# Designing a minibinder for an SDR family oxidoreductase

The target is an SDR family oxidoreductase from Actinomycetes.

Target sequence: MSTPTAERVVVVTGGTRGIGLEIGRVLLQEGYGVIAVARNPTEEYEELRSRHGARAEFMAADLGSPEGVDAVAHRIRSCAGLYGMVNNAAVAFSGLHAGLPRAGMESMLAVNLLAPMVLSQAAVKAMMRARTGRIVTISSICAQRPYRGLGVYSATKAALEGFTRVLAAEAGPWGITANCVSPGFIDTAMSEGLDEVARGRIRRRSMLAHETSAGDAAAAVSFLLSSAAGAITAEVLRVDAGAAA

Starting binder: MKEVFEFMSEFIDDEYDKEQFYKLAKKDDEDRIDDVFYFFGNVLAEDADDDGDDDDEEKVEQVHNKMAEFLRAKDKGDDNLDEILEELKEILRR

In silico complex, binder last:
């Protein structure tokens, strides 16, 4: 089993685009090893790998399948120097609930909720060895404010916030913190289907004059992974320009 | 490990928790020890919080450190596992 050539390794799901890519970029710049998990690589991630060499790894996995989740869990458990787990991968299927196809509901539950829970289980076990670790899960303002058409997606993100509080309590004695970052609508898989009217509505809720960027979310994740965040656990850090307040 | 798990179970007062401990101790998988240590550490931490005794909380910290030391040594294939387990027992006896 291989580990990136860094003392502290962070696994980032959905790590080849959007928020996950920016998280990986920031962490690599800060000297972490990064294992990006996604179904497919991207040109942007291949650029990061070429610049950072052995510190950047890519692992192909389908987090919608038990086999894909199990493969990533195994990689986590076998990772010497595992320090951080970032649960960022998500899928979104929008539509008013009465007409939402069941397959989309099942996909969101598997990718957005079950996979983070299983992978966090593996991460805690690996982190017990060093008596330190950081689990950061990307939730959403959807967990806290209603948006028509996003019922099941919002349920999965709210469930992650509830799960994280209990995980934090259990893992704390082992020196492990567990937190959520709750971004506003950023250029993610969820936001890729939004038109300009929907984007305008999100902007009108913000207290700041600009949209939250993937870089803003990545900075919050980097802080929560740092040694300076050792007293922060069971928290939901909103990075949404005040939109959910 | 059976003997160590039986010794550890003596420090679990609640009968439901003791039943859960034995279920984990009987698992036939590679994470058995991880799961037992995770559970046991949580039981001890909850008990120490209820008592509010600083000595109990320091003891819980020492137990977690020793369990982590054991897990690292087991992963490496070190030959001092029995020594670490005896130290764990000693901490628990305090």
């Amino acid at each position: 089993m291989s580990t990136p050539t860094a003392e502290r390794v962070v696994v980032v799901t959905g790590g080849t685009r959007g928020i996950g890519l920016e998280i990986g970029r920031v962490l690599l710049q800060e000297g972490y090893g990064v294992i990006a998990v996604a179904r497919n690589p991207t040109e942007e991630y291949e650029e990061l790998r070429s610049r950072h060499g052995a510190r950047a790894e890519f692992m192909a996995a389908d987090l919608g399948s038990p086999e894909g989740v199990d493969a990533v869990a195994h990689r986590i458990r076998s990772c010497a120097g595992l320090y951080g787990m970032v649960n960022n991968a998500a899928v979104a299927f929008s539509g008013l609930h009465a007409g939402l196809p069941r397959a989309g509901m099942e996909s969101m539950l598997a990718v957005n909720l079950l996979a983070p829970m299983v992978l966090s289980q593996a991460a805690v076990k690996a982190m017990m060895r060093a008596r330190t670790g950081r689990i950061v899960t990307i939730s959403s303002i959807c967990a806290q404010r209603p948006y028509r058409g996003l019922g099941v997606y919002s349920a999965t993100k709210a469930a992650l916030e509830g799960f994280t509080r209990v995980l934090a309590a259990e893992a704390g004695p082992w020196g492990i913190t567990a937190n959520c970052v709750s971004p506003g609508f950023i250029d993610t898989a969820m936001s890729e289907g939004l038109d300009e009217v929907a984007r305008g509505r999100i902007r009108r809720r913000s207290m700041l004059a600009h949209e939250t960027s993937a870089g803003d979310a990545a900075a919050a994740v980097s802080f929560l992974l740092s040694s300076a965040a050792g007293a922060i656990t069971a928290e939901v850090l909103r990075v949404d320009a005040g939109a959910a307040a | 490990m059976k003997e160590v798990f039986e010794f550890m179970s003596e420090f679990i007062d609640d009968e439901y928790d003791k039943e859960q401990f034995y279920k984990l101790a009987k698992k036939d998988d590679e994470d058995r020890i991880d799961d037992v240590f995770y559970f046991f550490g949580n039981v001890l931490a909850e008990d120490a919080d209820d008592d509010g005794d600083d000595d109990d909380e320091e003891k819980v910290e020492q137990v977690h450190n020793k369990m982590a030391e054991f897990l690292r040594a087991k992963d490496k294939g070190d030959d001092n596992l029995d020594e670490i387990l005896e130290e764990l027992k000693e901490i628990l006896r305090r």

Every structure and change in binding here is predicted by computation, not measured.

## Step 1

Binder His64, in helix 4, packs against target Arg131, Pro173 and Trp174; loop residue Asp14 makes no lasting contact. Is the Asp14Asn, His64Met variant worth synthesizing for tighter binding?

Likely yes: predicted binding improves, and it becomes the incumbent. Met64 keeps the same partners while Asn14 stays uninvolved, suggesting that a flexible, nonpolar side chain suits this patch.

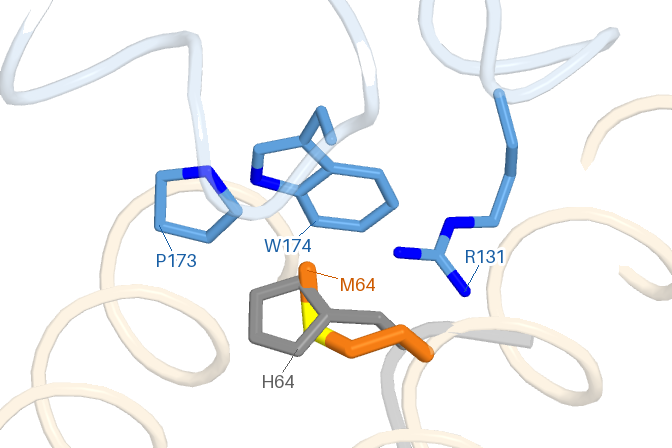
His64Met beside target Arg131, Pro173 and Trp174, with the old side chain gray, the new one orange and target residues blue. Each close-up shows one of several predicted models, with close polar atoms joined by dashes; only those that persist from model to model count as bonds in the text.

## Step 2

Binder Asp35 (helix 3) and Glu61 (helix 4) form salt bridges with target Lys125 and Arg131, respectively. Would Asp35His with Glu61Lys make a stronger or weaker binder?

Weaker, by prediction, so the incumbent stays. His35 hydrogen-bonds to and packs against Lys125, but Lys61 only grazes Arg131. Losing both charge pairs probably explains it.

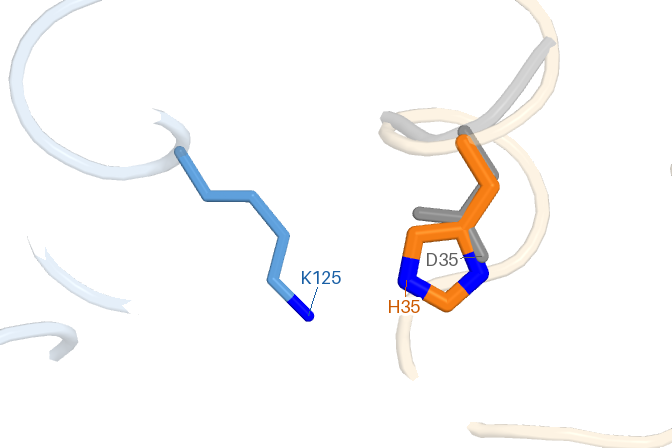
Asp35His beside target Lys125.

## Step 3

Binder Phe37 (helix 3) rests on target Trp174, and Leu71 (helix 4) on target Met128 and Arg129. Which way does affinity move with Phe37Tyr and Leu71Val?

Downward, in the prediction. Tyr37 makes only glancing contact and the shorter Val71 misses Met128, so thinner nonpolar packing may be responsible.

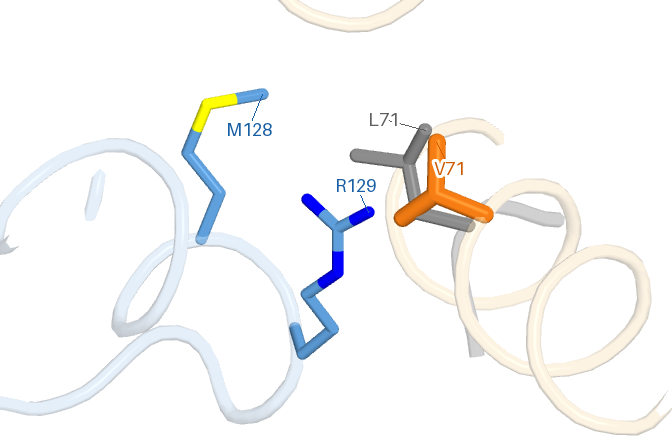
Leu71Val beside target Met128 and Arg129.

## Step 4

Binder Tyr38, in helix 3, lies against target Val124, Met128, Glu170 and Trp174, hydrogen-bonding to Glu170. Tyr38Phe comes with Phe37Ser, Glu61Gln and Leu71Ala, at the binder's contacts with Trp174, Arg131 and Met128/Arg129. Pick the word: stronger or weaker?

Much weaker, as modelled. Phe38 keeps the packing without the hydrogen bond. Ser37 trades Trp174 for Met128, Ala71 loses Met128, and Gln61 offers Arg131 only hydrogen bonds. Lost bulk and charge plausibly add up.

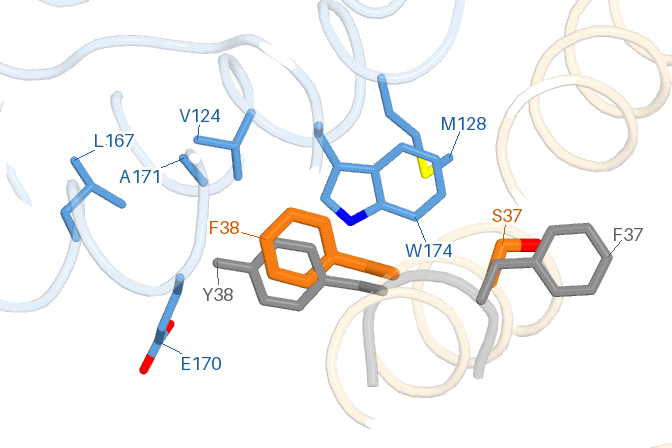
Tyr38Phe and Phe37Ser near target Val124, Met128, Glu170 and Trp174.

## Step 5

Binder Asp31, in a loop, pairs with target Arg77 and Lys125. In helix 4, Leu71, Arg72 and Asp75 engage target Arg129 through packing, a backbone hydrogen bond and a salt bridge, respectively. Will the target be bound less tightly after Asp31Asn, Leu71Ile, Arg72Thr and Asp75Asn?

Yes, far less tightly, the prediction says. Ile71 keeps its partners, but the other new residues scarcely reach theirs, and binder Asp34 loses its bridge to Arg129. Weakened charge pairing is the likely cause.

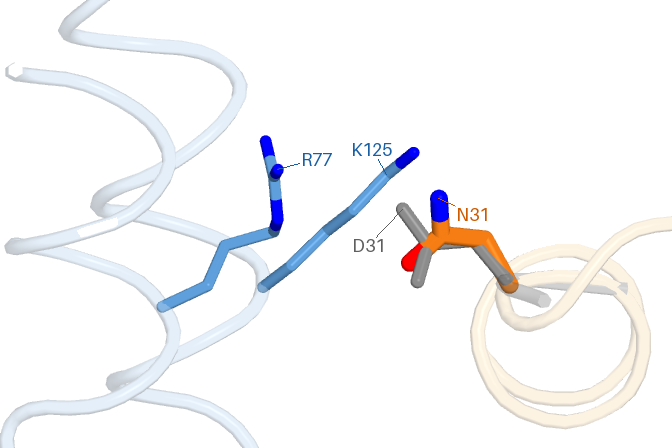
Asp31Asn beside target Arg77 and Lys125.

## Step 6

Binder Asp31, Asp35 and Asp75 bridge to target Arg77, Lys125 and Arg129, while Met67 (helix 4) touches target Trp174. Is a variant with Asp31Ser, Asp35Asn, Met67Lys and Asp75His worth making?

No, it is expected to bind far worse, and no reliable complex emerges. Removing acids and adding lysine presumably suits this basic surface poorly.

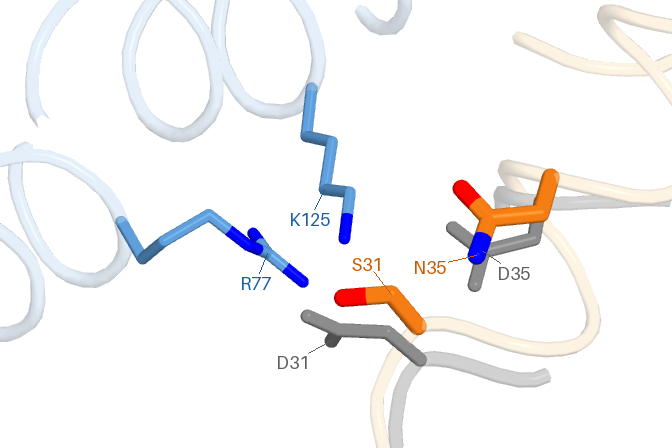
Asp31Ser and Asp35Asn near target Arg77 and Lys125, with the variant laid onto the incumbent's pose.

## Step 7

Binder Asp31, Asp35 and Glu61 supply salt bridges, and Phe37 meets target Trp174. Would you call the result of Asp31Phe, Asp35Tyr, Phe37Leu and Glu61Gln stronger or weaker?

Far weaker, as computed. Leu37 still reaches Trp174 and Gln61 hydrogen-bonds to target Arg131, but neither new ring holds a contact. Aromatics apparently cannot replace these acids.

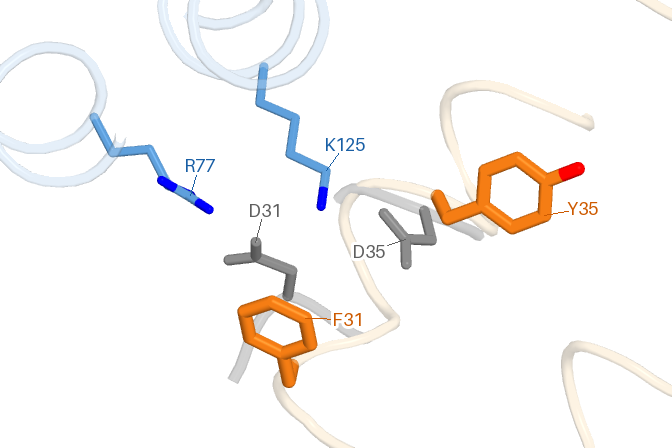
Asp31Phe and Asp35Tyr near target Arg77 and Lys125.

## Step 8

Binder Val4, in helix 1, has no lasting contact, whereas Asp31 pairs with target Arg77 and Lys125. Where does affinity go with Val4Ile and Asp31Glu?

Predicted affinity stays about level, and the incumbent remains. Ile4 is uninvolved and Glu31 keeps both bridges, suggesting that charge matters more than length here.

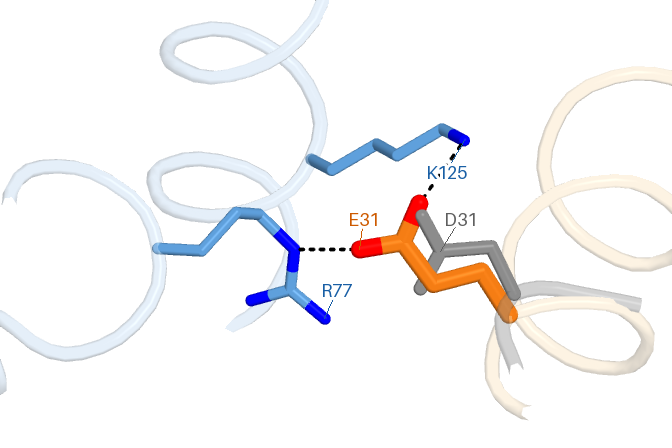
Asp31Glu beside target Arg77 and Lys125.

## Step 9

Binder Asn42, in helix 3, hydrogen-bonds to the backbone of target Glu170. Asn42Asp joins Asp31Thr, Phe37Ile and Leu71Asn, which replace a bridging acid and nonpolar contacts with target Trp174 and Met128. Stronger or weaker?

Much weaker by prediction, without a trustworthy pose. Asp42 may repel Glu170, though lost charge pairing and packing could matter as much.

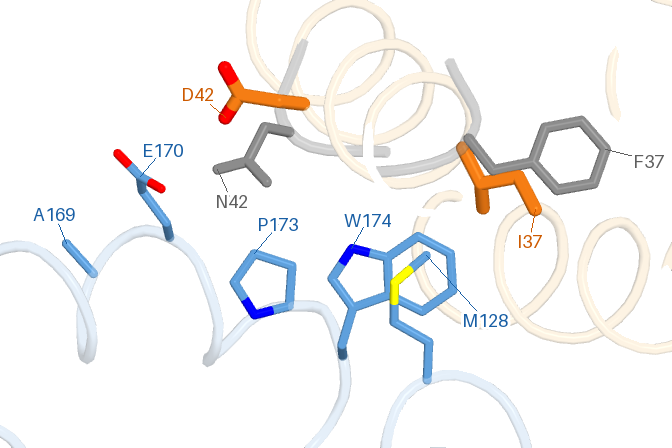
Asn42Asp and Phe37Ile near target Glu170 and Trp174, superimposed on the incumbent's pose.

## Step 10

Binder Tyr38 packs and hydrogen-bonds at target Glu170, Asn65 (helix 4) hydrogen-bonds to target Arg131, and Asp51 and Glu57 make no lasting contact. Will Tyr38Phe, Asp51Ser, Glu57Lys and Asn65Asp loosen binding?

No, predicted binding tightens, and this becomes the incumbent. Phe38 loses the hydrogen bond but adds target Ala171 to its packing. Asp65 forms a salt bridge with Arg131, and binder Glu61 gains a backbone hydrogen bond to it. Ser51 and Lys57 remain uninvolved. Both packing and charge may help; their shares cannot be separated.

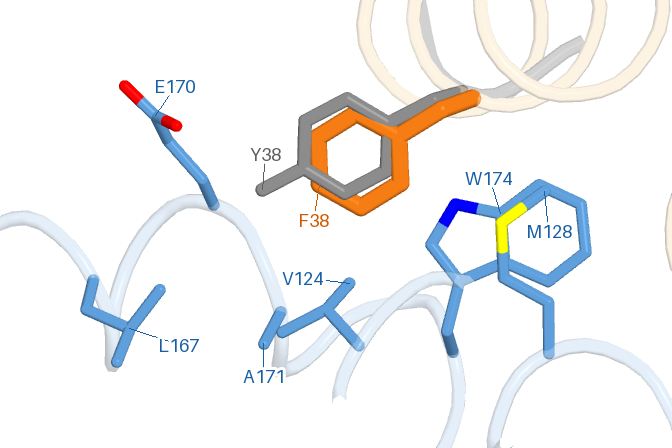
Tyr38Phe among target Val124, Met128, Glu170, Ala171 and Trp174.

## Step 11

Binder Asn42 contacts target Glu170, Glu61 and Ala68 flank target Arg131, and Leu71 covers target Met128 and Arg129. Is the combination Asn42His, Glu61Asp, Ala68Glu and Leu71Phe worth synthesizing?

No, predicted binding is far worse, with no dependable pose. Larger side chains at 42, 68 and 71 might crowd the interface.

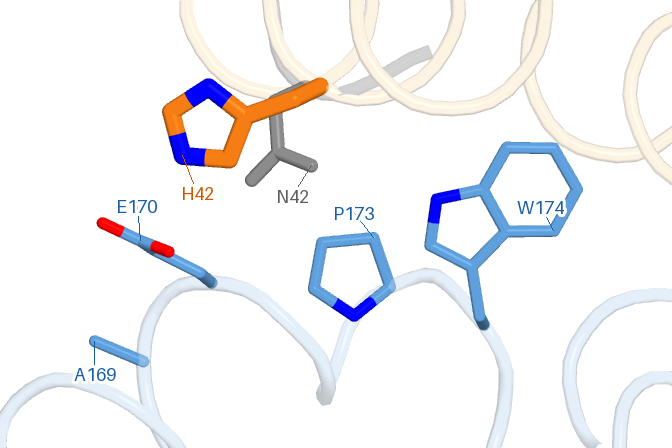
Asn42His near target Ala169, Glu170, Pro173 and Trp174.

## Step 12

Binder Asp31 bridges target Arg77 and Lys125, while Gly41, in helix 3, just brushes target Trp174. Do Asp31Trp and Gly41Asp give a stronger or weaker binder?

A far weaker one is predicted, its placement uncertain. Plausibly, a useful charge is lost and an unwelcome one lands beside a nonpolar ring.

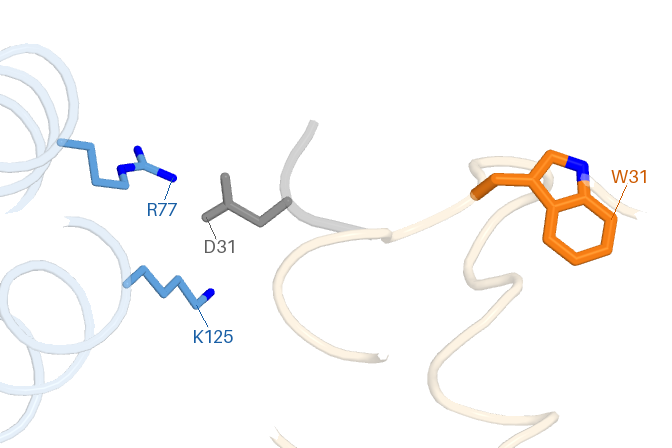
Asp31Trp near target Arg77 and Lys125, overlaid on the incumbent's pose.

## Step 13

Binder Met67 touches target Trp174, and Leu71 touches target Met128 and Arg129. Which direction does affinity take with Met67Tyr and Leu71Ile?

Sharply downward, as modelled. Tyr67 reaches Met128 as well as Trp174, but Ile71 loses Met128, and binder Glu61 and Arg72 each lose an interaction. The ring may disturb how helix 4 sits.

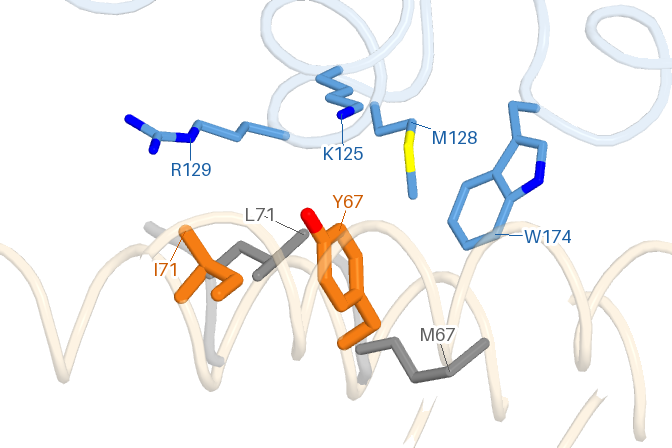
Met67Tyr and Leu71Ile near target Met128, Arg129 and Trp174.

## Step 14

In this incumbent, binder Phe37 only skims target Met128 and Trp174, and Gly41 skims Trp174. Pick the word for Phe37Tyr with Gly41Val: stronger or weaker?

Weaker, by prediction. Tyr37 remains marginal while Val41 gains packing against Trp174, so the contacts do not explain the decline.

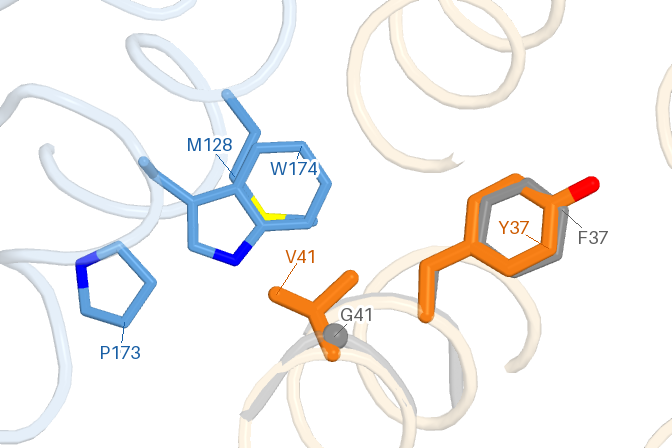
Phe37Tyr and Gly41Val near target Met128, Pro173 and Trp174.

## Step 15

Binder Asp31 and Asp65 form salt bridges, while Met64 and Leu71 pack against target Trp174 and Met128, respectively. Will the target be held less tightly after Asp31Glu, Met64Gln, Asp65Tyr and Leu71Asp?

Yes, far less in the prediction, which finds no convincing pose. Glu31 was tolerated earlier, so suspicion falls on the lost acid at 65 and the polar residues at 64 and 71.

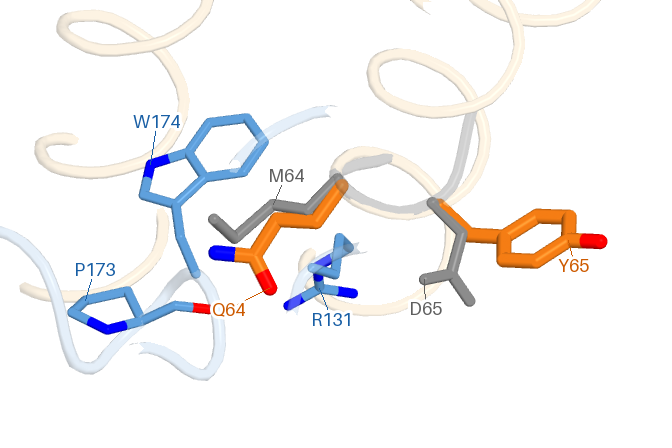
Met64Gln and Asp65Tyr near target Arg131, Pro173 and Trp174, laid onto the incumbent's pose.

## Step 16

Binder Asp34 and Asp35, in helix 3, pair with target Arg129 and Lys125, respectively. Phe38 fills the patch around target Val124, and Ala68 touches target Arg131. Do Asp34Phe, Asp35Glu, Phe38Ile and Ala68Pro together merit synthesis?

No, the variant is expected to bind much worse and has no reliable pose. Proline may distort helix 4, compounding the loss of an acid and the ring at 38.

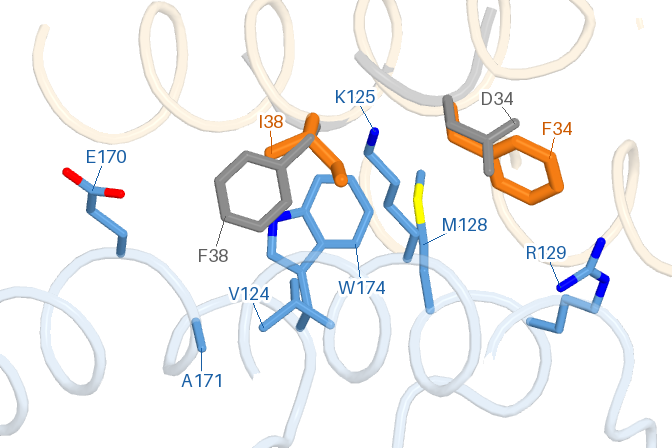
Phe38Ile and Asp34Phe near target Val124, Lys125, Arg129 and Trp174.

## Step 17

Binder Phe37 sits at the interface's edge, and Met64 lies against target Arg131, Pro173 and Trp174. Would Phe37Tyr with Met64Gln be stronger or weaker?

Far weaker, as computed. Tyr37 stays peripheral, while Gln64 hydrogen-bonds to Arg131 and the backbone of Pro173 but stops packing against that proline. The new bonds may not repay burying a polar amide, though Tyr37 could contribute.

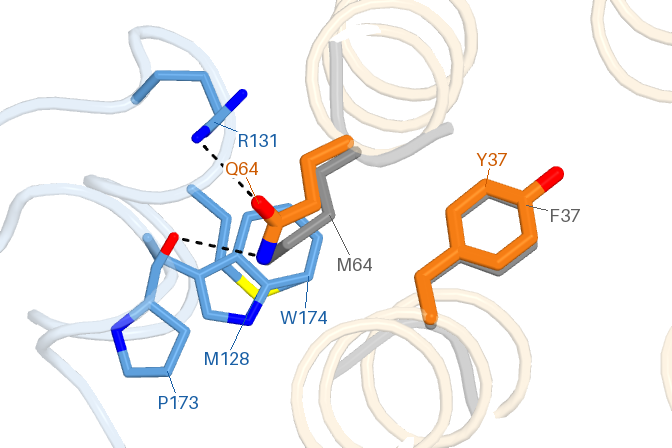
Met64Gln and Phe37Tyr near target Met128, Arg131, Pro173 and Trp174.

## Step 18

Binder Asp31, Asp65 and Asp75 bridge to target Arg77/Lys125, Arg131 and Arg129, respectively, and Phe38 packs around target Ala171. How does affinity move with Asp31Leu, Phe38Tyr, Asp65Glu and Asp75Gln?

Steeply downward, by prediction. Glu65 keeps its bridge, and Tyr38 regains the hydrogen bond to target Glu170 but loses Ala171. Leu31 merely packs against Arg77, and Gln75 contacts Arg129 without a charge. The missing salt bridges probably weigh heavily.

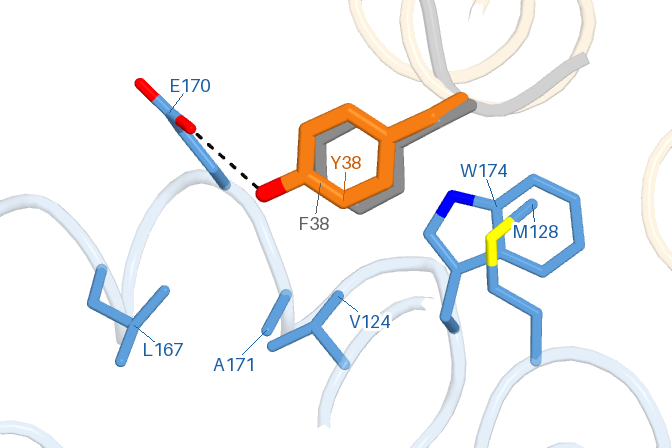
Phe38Tyr among target Val124, Met128, Glu170, Ala171 and Trp174.

## The final design

The best design is the incumbent from step 10, carrying Asp14Asn, Tyr38Phe, Asp51Ser, Glu57Lys, His64Met and Asn65Asp. Its interface is modelled with confidence, and its predicted binding far exceeds the starting binder's.

Final binder: MKEVFEFMSEFIDNEYDKEQFYKLAKKDDEDRIDDVFFFFGNVLAEDADDSGDDDDKEKVEQVMDKMAEFLRAKDKGDDNLDEILEELKEILRR

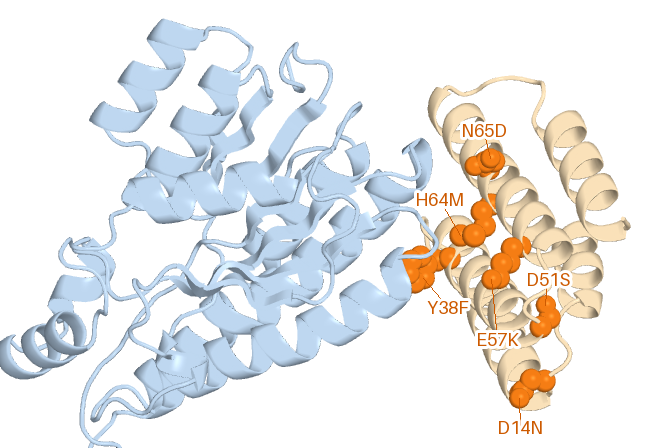
The final complex, target pale blue and binder pale orange, with side chains that differ from the start as orange spheres.

## What this target wants

The predictions favor nonpolar packing bordered by acids, mostly from binder helices 3 and 4. Binder Phe38 covers target Val124, Met128, Glu170, Ala171 and Trp174. Met64 and Met67 also meet Trp174, Leu71 reaches Met128, and Asn42 hydrogen-bonds to Glu170's backbone. Small alanines at binder positions 45 and 68 fit against target Pro173 and Arg131.

Around that center, the predictions favor aspartate or glutamate at binder position 31 for target Arg77 and Lys125, Asp35 for Lys125, Asp34 and Asp75 for Arg129, and Glu61 and Asp65 for Arg131.

Most changes were tested in groups, so individual blame is uncertain. Still, the predictions argue against removing these acids, putting polar residues at binder position 64, replacing Leu71 or Phe37, and enlarging Gly41.